Nanobody variants against a bacterial class I SAM-dependent methyltransferase

Target, a class I SAM-dependent methyltransferase from bacteria: MDDYKKINKAAWNLKTNIHINSEFYDNESFLKGKSSLKHIELELLGDINGKSILHLQCHFGQDTISLSRLGGKATGIDLSDNAINYAQNMAKGLKTDTQFICSDIYELPNVLDNKFDVVFTSYGVIGWLPDMEQWAKIVAHYLKPGGQFIMVEFHPVVWMFDDDFESIDYSYFKGAEIIEQLEGSYADRNATINYSTITWTHSLSEVIYNLIRAGIHITKFEEYNYSPYNCFKHTIQVDKDKYRIRHLNNKLPMTYAITGVKP

Starting nanobody, numbered sequentially rather than by an antibody scheme: EVQLVESGGRLVRTGGSLRLSCAASGFTSPPDIMGWFRQAPGKEREVVAAIDKDVSNRWHADFVKGRFTISRDNAKNTVYLQMNSLKPEDTAVYYCAALVEARGGFMALYWGQGTQVTVSS

The predicted pose of the binder on its target:
Amino acid sequence: MDDYKKINKAAWNLKTNIHINSEFYDNESFLKGKSSLKHIELELLGDINGKSILHLQCHFGQDTISLSRLGGKATGIDLSDNAINYAQNMAKGLKTDTQFICSDIYELPNVLDNKFDVVFTSYGVIGWLPDMEQWAKIVAHYLKPGGQFIMVEFHPVVWMFDDDFESIDYSYFKGAEIIEQLEGSYADRNATINYSTITWTHSLSEVIYNLIRAGIHITKFEEYNYSPYNCFKHTIQVDKDKYRIRHLNNKLPMTYAITGVKP
Amino acid sequence: EVQLVESGGRLVRTGGSLRLSCAASGFTSPPDIMGWFRQAPGKEREVVAAIDKDVSNRWHADFVKGRFTISRDNAKNTVYLQMNSLKPEDTAVYYCAALVEARGGFMALYWGQGTQVTVSS
Repeated sequence: MDDYKKINKAAWNLKTNIHINSEFYDNESFLKGKSSLKHIELELLGDINGKSILHLQCHFGQDTISLSRLGGKATGIDLSDNAINYAQNMAKGLKTDTQFICSDIYELPNVLDNKFDVVFTSYGVIGWLPDMEQWAKIVAHYLKPGGQFIMVEFHPVVWMFDDDFESIDYSYFKGAEIIEQLEGSYADRNATINYSTITWTHSLSEVIYNLIRAGIHITKFEEYNYSPYNCFKHTIQVDKDKYRIRHLNNKLPMTYAITGVKP
Repeated sequence: EVQLVESGGRLVRTGGSLRLSCAASGFTSPPDIMGWFRQAPGKEREVVAAIDKDVSNRWHADFVKGRFTISRDNAKNTVYLQMNSLKPEDTAVYYCAALVEARGGFMALYWGQGTQVTVSS
């Protein structure tokens, strides 16, 4: 396992175990039948009854199970073994036929041979991946001919800012890996720091062009001036499941969506 | 400079008890989650227990449930692992970890140097 995979897996395993009980995920209501899916992906997914769906980087599987509740034949994958274990137990307890696989996305072809009607990914996941060319090849590999790719993500402009949205601290364009610390953007690798997680920025052109190069025909690209999740500092809620940064209001693109078809 | 310093690891007999401590310093605010990992020879590092900064949520791995208890003293900026009914398979280097959450699901994970726990037959 590459060094970044070990580092990021450990961080996600620790976070997952606390967050499964947190108000942010509202797991109690989810167990009673509340959908975890937001209006953007619901509109893009449309009628998925009977369709096979691969959900990439599924975390502890709420969205994957929600896809099954809508009649999809969903399979979720994630690097975190703790997250996948929780997802499997939750699916068993809910008696849903939802499949889960613990795997690195780049190694997924070694453990999964199926092709799918839909490949789905959403919110806060591609920043954990170094290689968008290989990612796009994986997406295309798992689509049946005529299959649909659906993606909703936080907008890369959001990642340019410091945590308070007061200064531009990071490049919009992909650079060297970003090692996150408490207070800063880029860690001094020569310091005696026992840390961290490793993430990357991915511009819209990097994501879109690599999907095109992998043979996916882009059918929709939309941008939104809000986040469906309250996961940033200084937010104001402007509607159900719509949050903006108070001092930036409607001026900031915060979310984007892509759909595509494999011919 | 952020530091996590573990203490308390030693040799104990099967069935014994041990308390690990981890003092955190250099953080501008309390870490959002603190926890313990362990790594036995030839195995991957695995999470043992976790606790949030409000001490409202605690988690323990199934292989230690009922035997180990994580706790946190925010006044001392210290997290503890009380280890009871120790078994030879608990032998490992135990690492303190602190997680600081940031925007949009980003986070930083900090590690201590590790403390050796050895459980003899």

All structures and binding outcomes described here were predicted, and none was measured.

The E101G/R103V mutant ranked lower than the starting design, which remained the current lead. In the binder's CDR3, Glu101 had hydrogen-bonded to target His19, while Arg103 had formed a salt bridge with target Asp163 and lain against Trp159, Tyr170 and Phe232. The mutant could not be placed reliably, but neither new residue could have supplied those polar side-chain contacts.

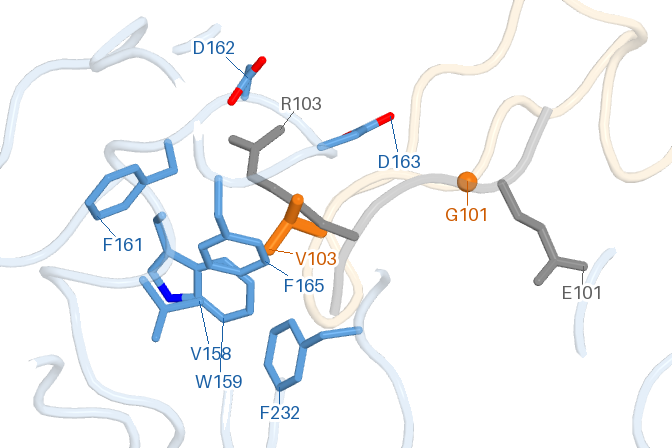
E101G/R103V near target Trp159, Asp163 and Phe232, with old side chains in gray, new ones in orange and target residues in blue. In every panel, a dashed line is a polar contact in that particular model; the discussion ignores those that don't recur across predictions.

L99P/F106R ranked far lower than the current lead. In CDR3, Leu99 had covered Ala11, Leu14 and Lys15 on a target helix, and Phe106 had met target Trp128, Trp159 and Thr199. No dependable complex emerged. Proline may have distorted the loop's base, though this pair alone could not separate the two mutations.

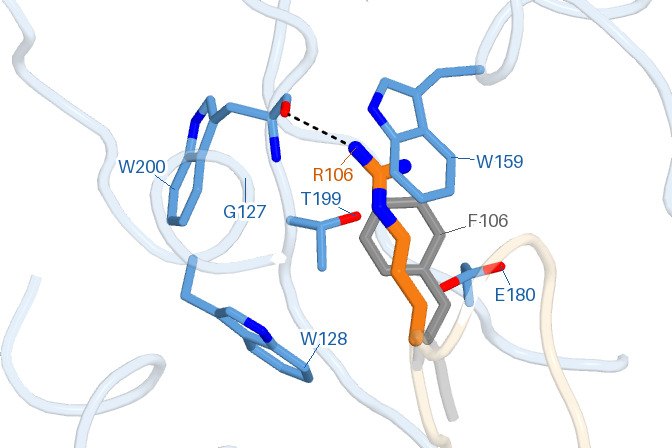
F106R beside target Trp128, Trp159 and Thr199.

With R103N/M107D the ranking was essentially unchanged, and neither mutation was kept. Binder Asn103 replaced the salt bridge to target Asp163 with hydrogen bonds. Binder Met107 had nestled among target Ala11, Trp12, Lys15 and Trp128, whereas aspartate formed a salt bridge with Lys15. The nanobody shifted and its Phe106 left target Trp159 and Thr199, so gains and losses may have cancelled.

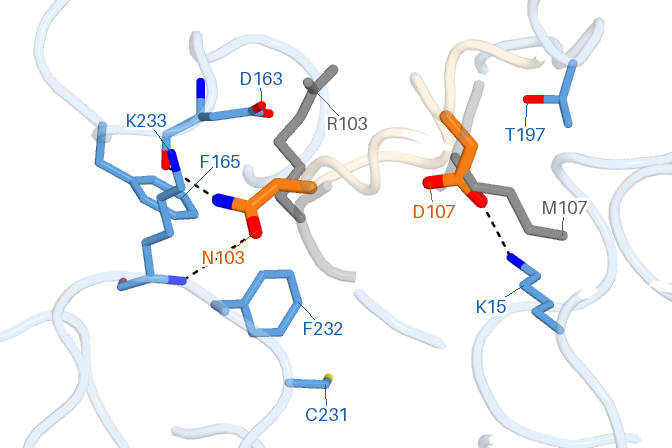
R103N/M107D with target Lys15, Asp163, Thr197 and Phe232.

F106R/Y110R ranked higher and became the current lead. Binder Arg106 retained only target Trp159 from phenylalanine's partners, and Arg110 grazed target Glu183 where tyrosine had rested on Gln181. These sparser contacts did not explain the gain. The result did suggest that L99P had been the main liability in the earlier pairing with F106R.

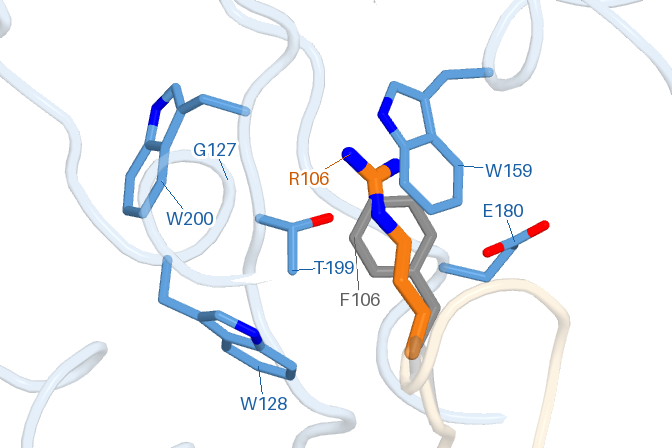
F106R among target Trp128, Trp159, Glu180 and Thr199.

D52E/L109Y, made on this new background, ranked lower. In CDR2, Glu52 gained a hydrogen bond to target Ser22. In CDR3, Tyr109 kept leucine's contacts with target Ala10 and Ala11 and reached Ile7 and Thr197. Binder Leu99 lost target Ala11, perhaps through crowding, but the contacts gave no clear reason for the drop.

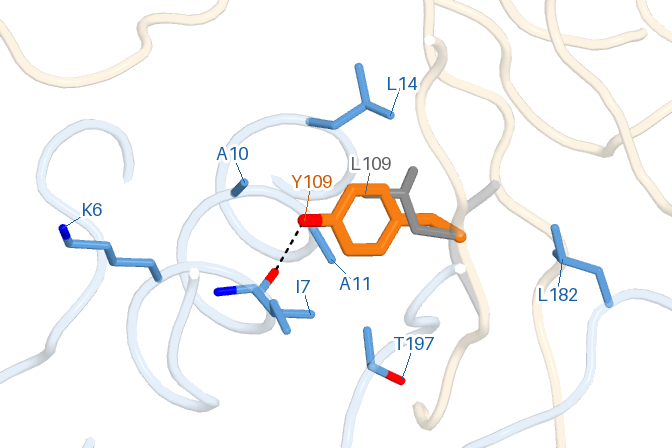
L109Y near target Ile7, Ala10, Ala11 and Thr197.

The I33Q/R58W mutant ranked much lower and had no reliable binding mode. Ile33 in CDR1 had touched target Leu14 and Ile18, while Arg58 in CDR2 had no consistent partner. A polar glutamine may have suited that hydrophobic helix face poorly, although an indirect effect of the tryptophan remained possible.

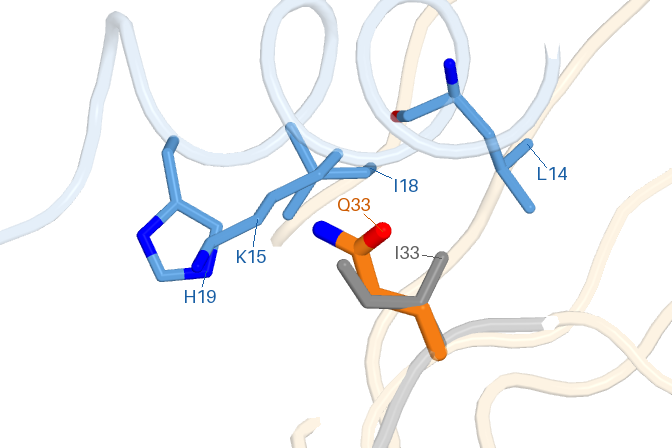
I33Q, laid onto the earlier design's pose, with target Leu14 and Ile18.

G105D/R106A also ranked far below the current lead, with its placement unresolved. The backbone of binder Gly105 had hydrogen-bonded to target Lys15, and binder Arg106 had leaned on target Trp159. Aspartate plausibly strained or crowded the loop, while alanine offered little to lay against an aromatic ring.

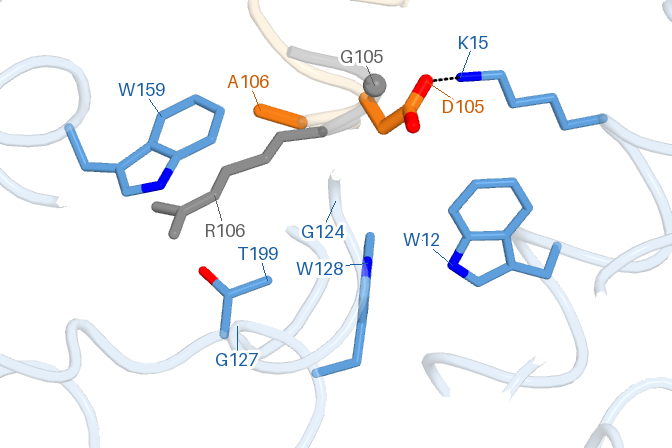
G105D/R106A beside target Lys15, Trp128 and Trp159.

For N57D/L109D the ranking was far lower, and no trustworthy complex was obtained. Binder Asn57 had contacted target Ile18, and binder Leu109 had covered target Ala10 and Ala11. Both mutations put negative charge at positions facing nonpolar side chains, where removing water from a carboxylate was probably costly.

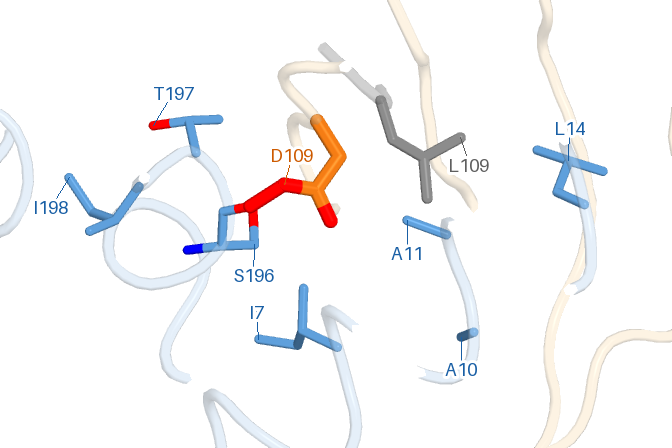
L109D with target Ala10, Ala11 and Ser196.

I33S/R110N ranked lower. Binder Ser33 still reached target Ile18 but lost Leu14, and binder Asn110 merely brushed target Asn194 instead of Glu183. Thinner coverage of the helix was a plausible cause, despite a new backbone hydrogen bond between binder Leu109 and target Ser196.

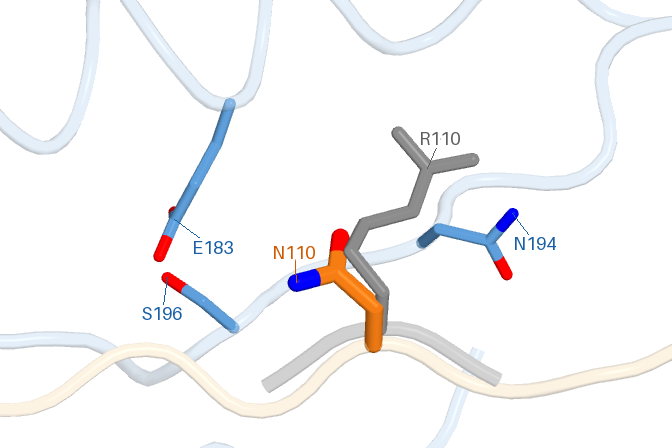
R110N near target Glu183, Asn194 and Ser196.

Combining W59S/L99V gave a lower rank. Ser59 in CDR2 preserved tryptophan's contact with target Asn17 and added a hydrogen bond to its backbone. Binder Val99 only skimmed target Leu14, where leucine had engaged both Ala11 and Leu14. The smaller side chains probably buried less of the helix.

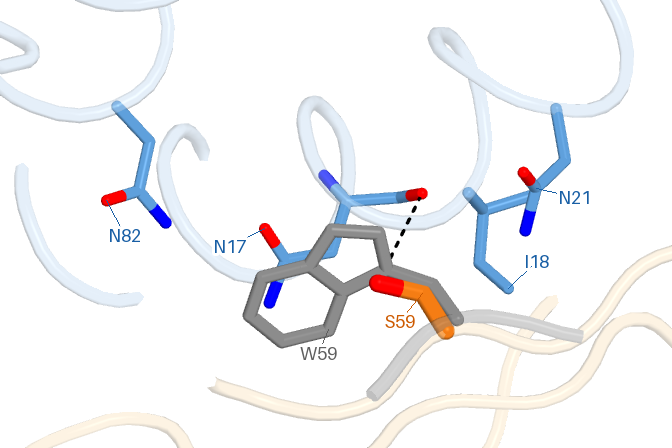
W59S beside target Asn17, Ile18 and Asn21.

G104V/M107Y ranked below the current lead. Binder Val104 touched target Cys231 but lacked glycine's backbone hydrogen bond to it. Binder Tyr107 held on to target Trp128 and Thr197 while giving up Ala11, Trp12 and Lys15. The bond from binder Glu101 to target His19 also disappeared, suggesting that the added bulk had displaced the loop.

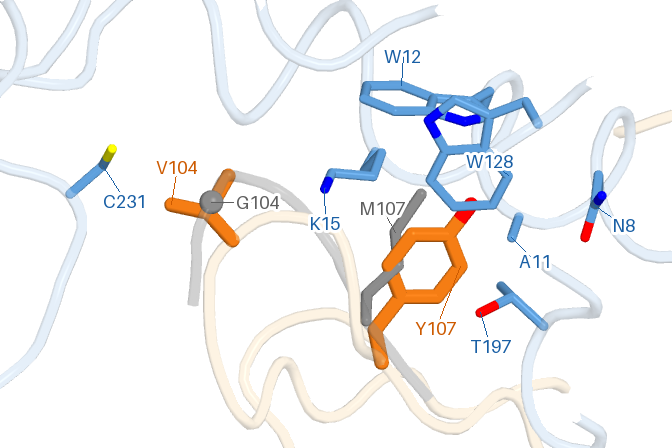
G104V/M107Y with target Trp12, Trp128, Thr197 and Cys231.

The G104D/R110K mutant ranked far lower. The nanobody moved, bringing its Asp104 against target Trp159 without the bond to Cys231, and its Lys110 against target Asn194 and Tyr195. Binder Leu99, Glu101 and Arg103 lost target Leu14, His19 and Phe232, respectively. Replacing glycine seemed a likelier cause than the conservative lysine mutation, though neither was tested alone.

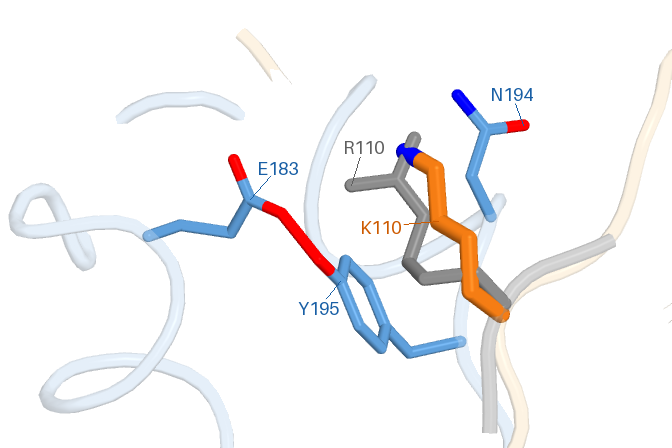
R110K, with the old binder laid onto the new pose, near target Glu183, Asn194 and Tyr195.

I33Y/R106Y ranked much lower, and its position on the target was uncertain. Binder Ile33 had fitted against target Leu14 and Ile18, where tyrosine may have been too large. Binder position 106, beside target Trp159, had already accommodated phenylalanine, so an aromatic ring alone was an unlikely explanation there.

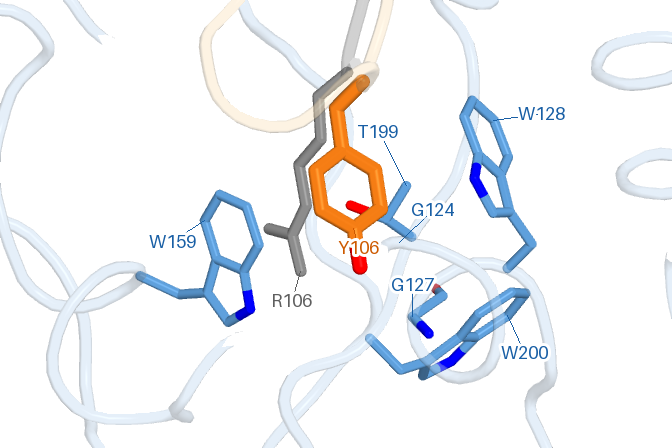
R106Y among target Trp128, Trp159 and Thr199.

G35Y/G105S ranked far lower and yielded no convincing complex. Binder Gly35 had just reached target Leu14, and binder Gly105 had bonded through its backbone to target Lys15. Either site may have lacked room for a side chain, or the loop may have needed glycine's backbone freedom.

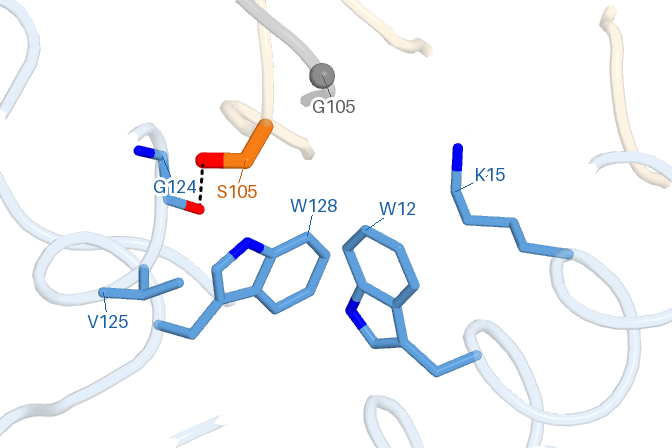
G105S near target Trp12, Lys15 and Trp128.

A102R/R103K ranked higher and was carried forward as the current lead. Binder Ala102 had scarcely met target Asp163 and Cys231, whereas arginine formed a salt bridge with Asp163 and hydrogen bonds to the backbones of Gln181 and Leu182. Binder Lys103 kept the existing bridge to target Asp163, the bond to Phe161 and the packing with Trp159 and Phe232, and added Val158 and Phe165. Two positive charges around one aspartate, with broader hydrophobic contact, probably accounted for the pair's gain.

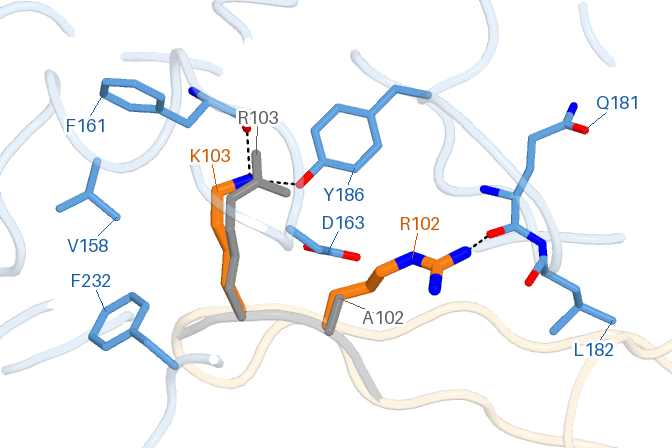
A102R/R103K with target Val158, Asp163, Gln181, Leu182 and Phe232.

Against that lead, T28K/G104F ranked far lower. Thr28 in CDR1 had hydrogen-bonded to target Glu183, but lysine found no lasting partner. Binder Phe104 pressed against target Gly124, Phe154 and Cys231, losing the backbone bond to Cys231, and neighboring binder Gly105 lost its bond to target Lys15. The added packing apparently could not replace these hydrogen bonds.

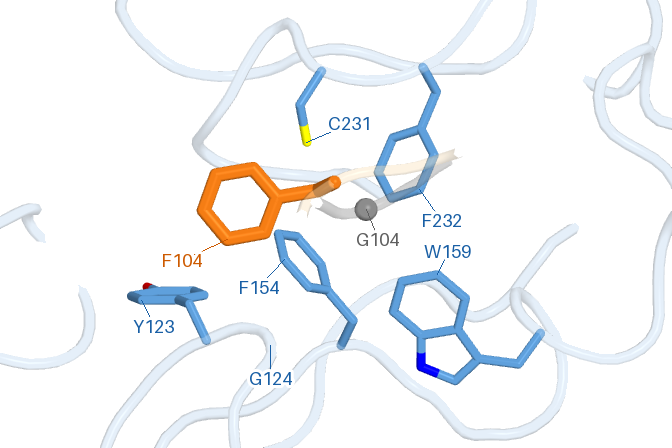
G104F beside target Gly124, Phe154 and Cys231.

K103N/A108T ranked about level with the current lead and was not adopted. Binder Asn103 gave up the salt bridge but bonded to the backbones of target Asp163 and Lys233 and stayed against Phe165 and Phe232. Binder Thr108 met target Ser196 instead of alanine's partners Glu180, Gln181 and Leu182. The new contacts may have offset those lost.

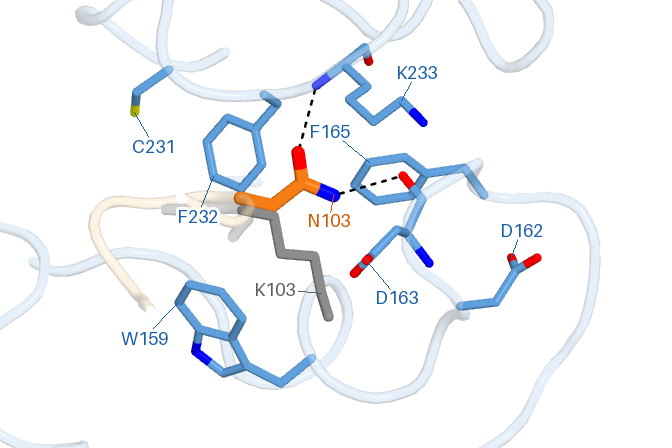
K103N near target Asp163, Phe165, Phe232 and Lys233.

The best design overall carried A102R/R103K/F106R/Y110R and ranked far higher than the start, with moderate confidence in its predicted interface.

Its sequence was: EVQLVESGGRLVRTGGSLRLSCAASGFTSPPDIMGWFRQAPGKEREVVAAIDKDVSNRWHADFVKGRFTISRDNAKNTVYLQMNSLKPEDTAVYYCAALVERKGGRMALRWGQGTQVTVSS

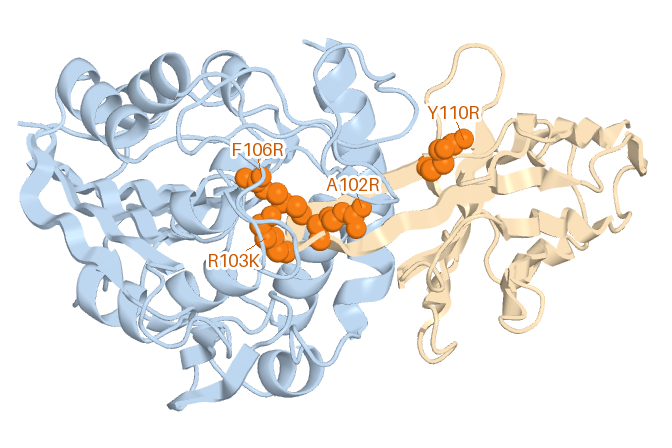
The whole final complex, with the target in pale blue, the binder in pale orange and side chains that differ from the start as orange spheres.

The predictions favored a binder that covered the target helix from Ala10 to Ile18 with largely nonpolar side chains. Binder Ile33, Leu99 and Leu109 did this alongside framework Phe37, Val47 and Trp111. Mutants that shortened, enlarged or added polarity to those three aliphatic residues all ranked lower. Every mutant carried two changes, however, so preferences at single positions remained inferences.

In CDR3, the favored arrangement put long, positive side chains at 102 and 103 near target Asp163 and its aromatic neighbors, although asparagine at 103 was tolerated in both pairings. It kept binder Glu101 bonded to target His19 and flexible Met107 against target Trp12 and Trp128, with aspartate at 107 tolerated in one shifted complex. Arginines at binder 106 and 110 were favored together, ending up against target Trp128, Trp159 and Thr199 and against Leu182 and Tyr195, respectively.

The predictions argued most consistently against replacing binder Gly104 or Gly105, whose backbones bonded to target Cys231 and Lys15. They also disfavored mutants with proline at binder 99, bulk at 35, or acidic residues facing the nonpolar part of the helix, and extra contacts alone were no assurance of a higher rank.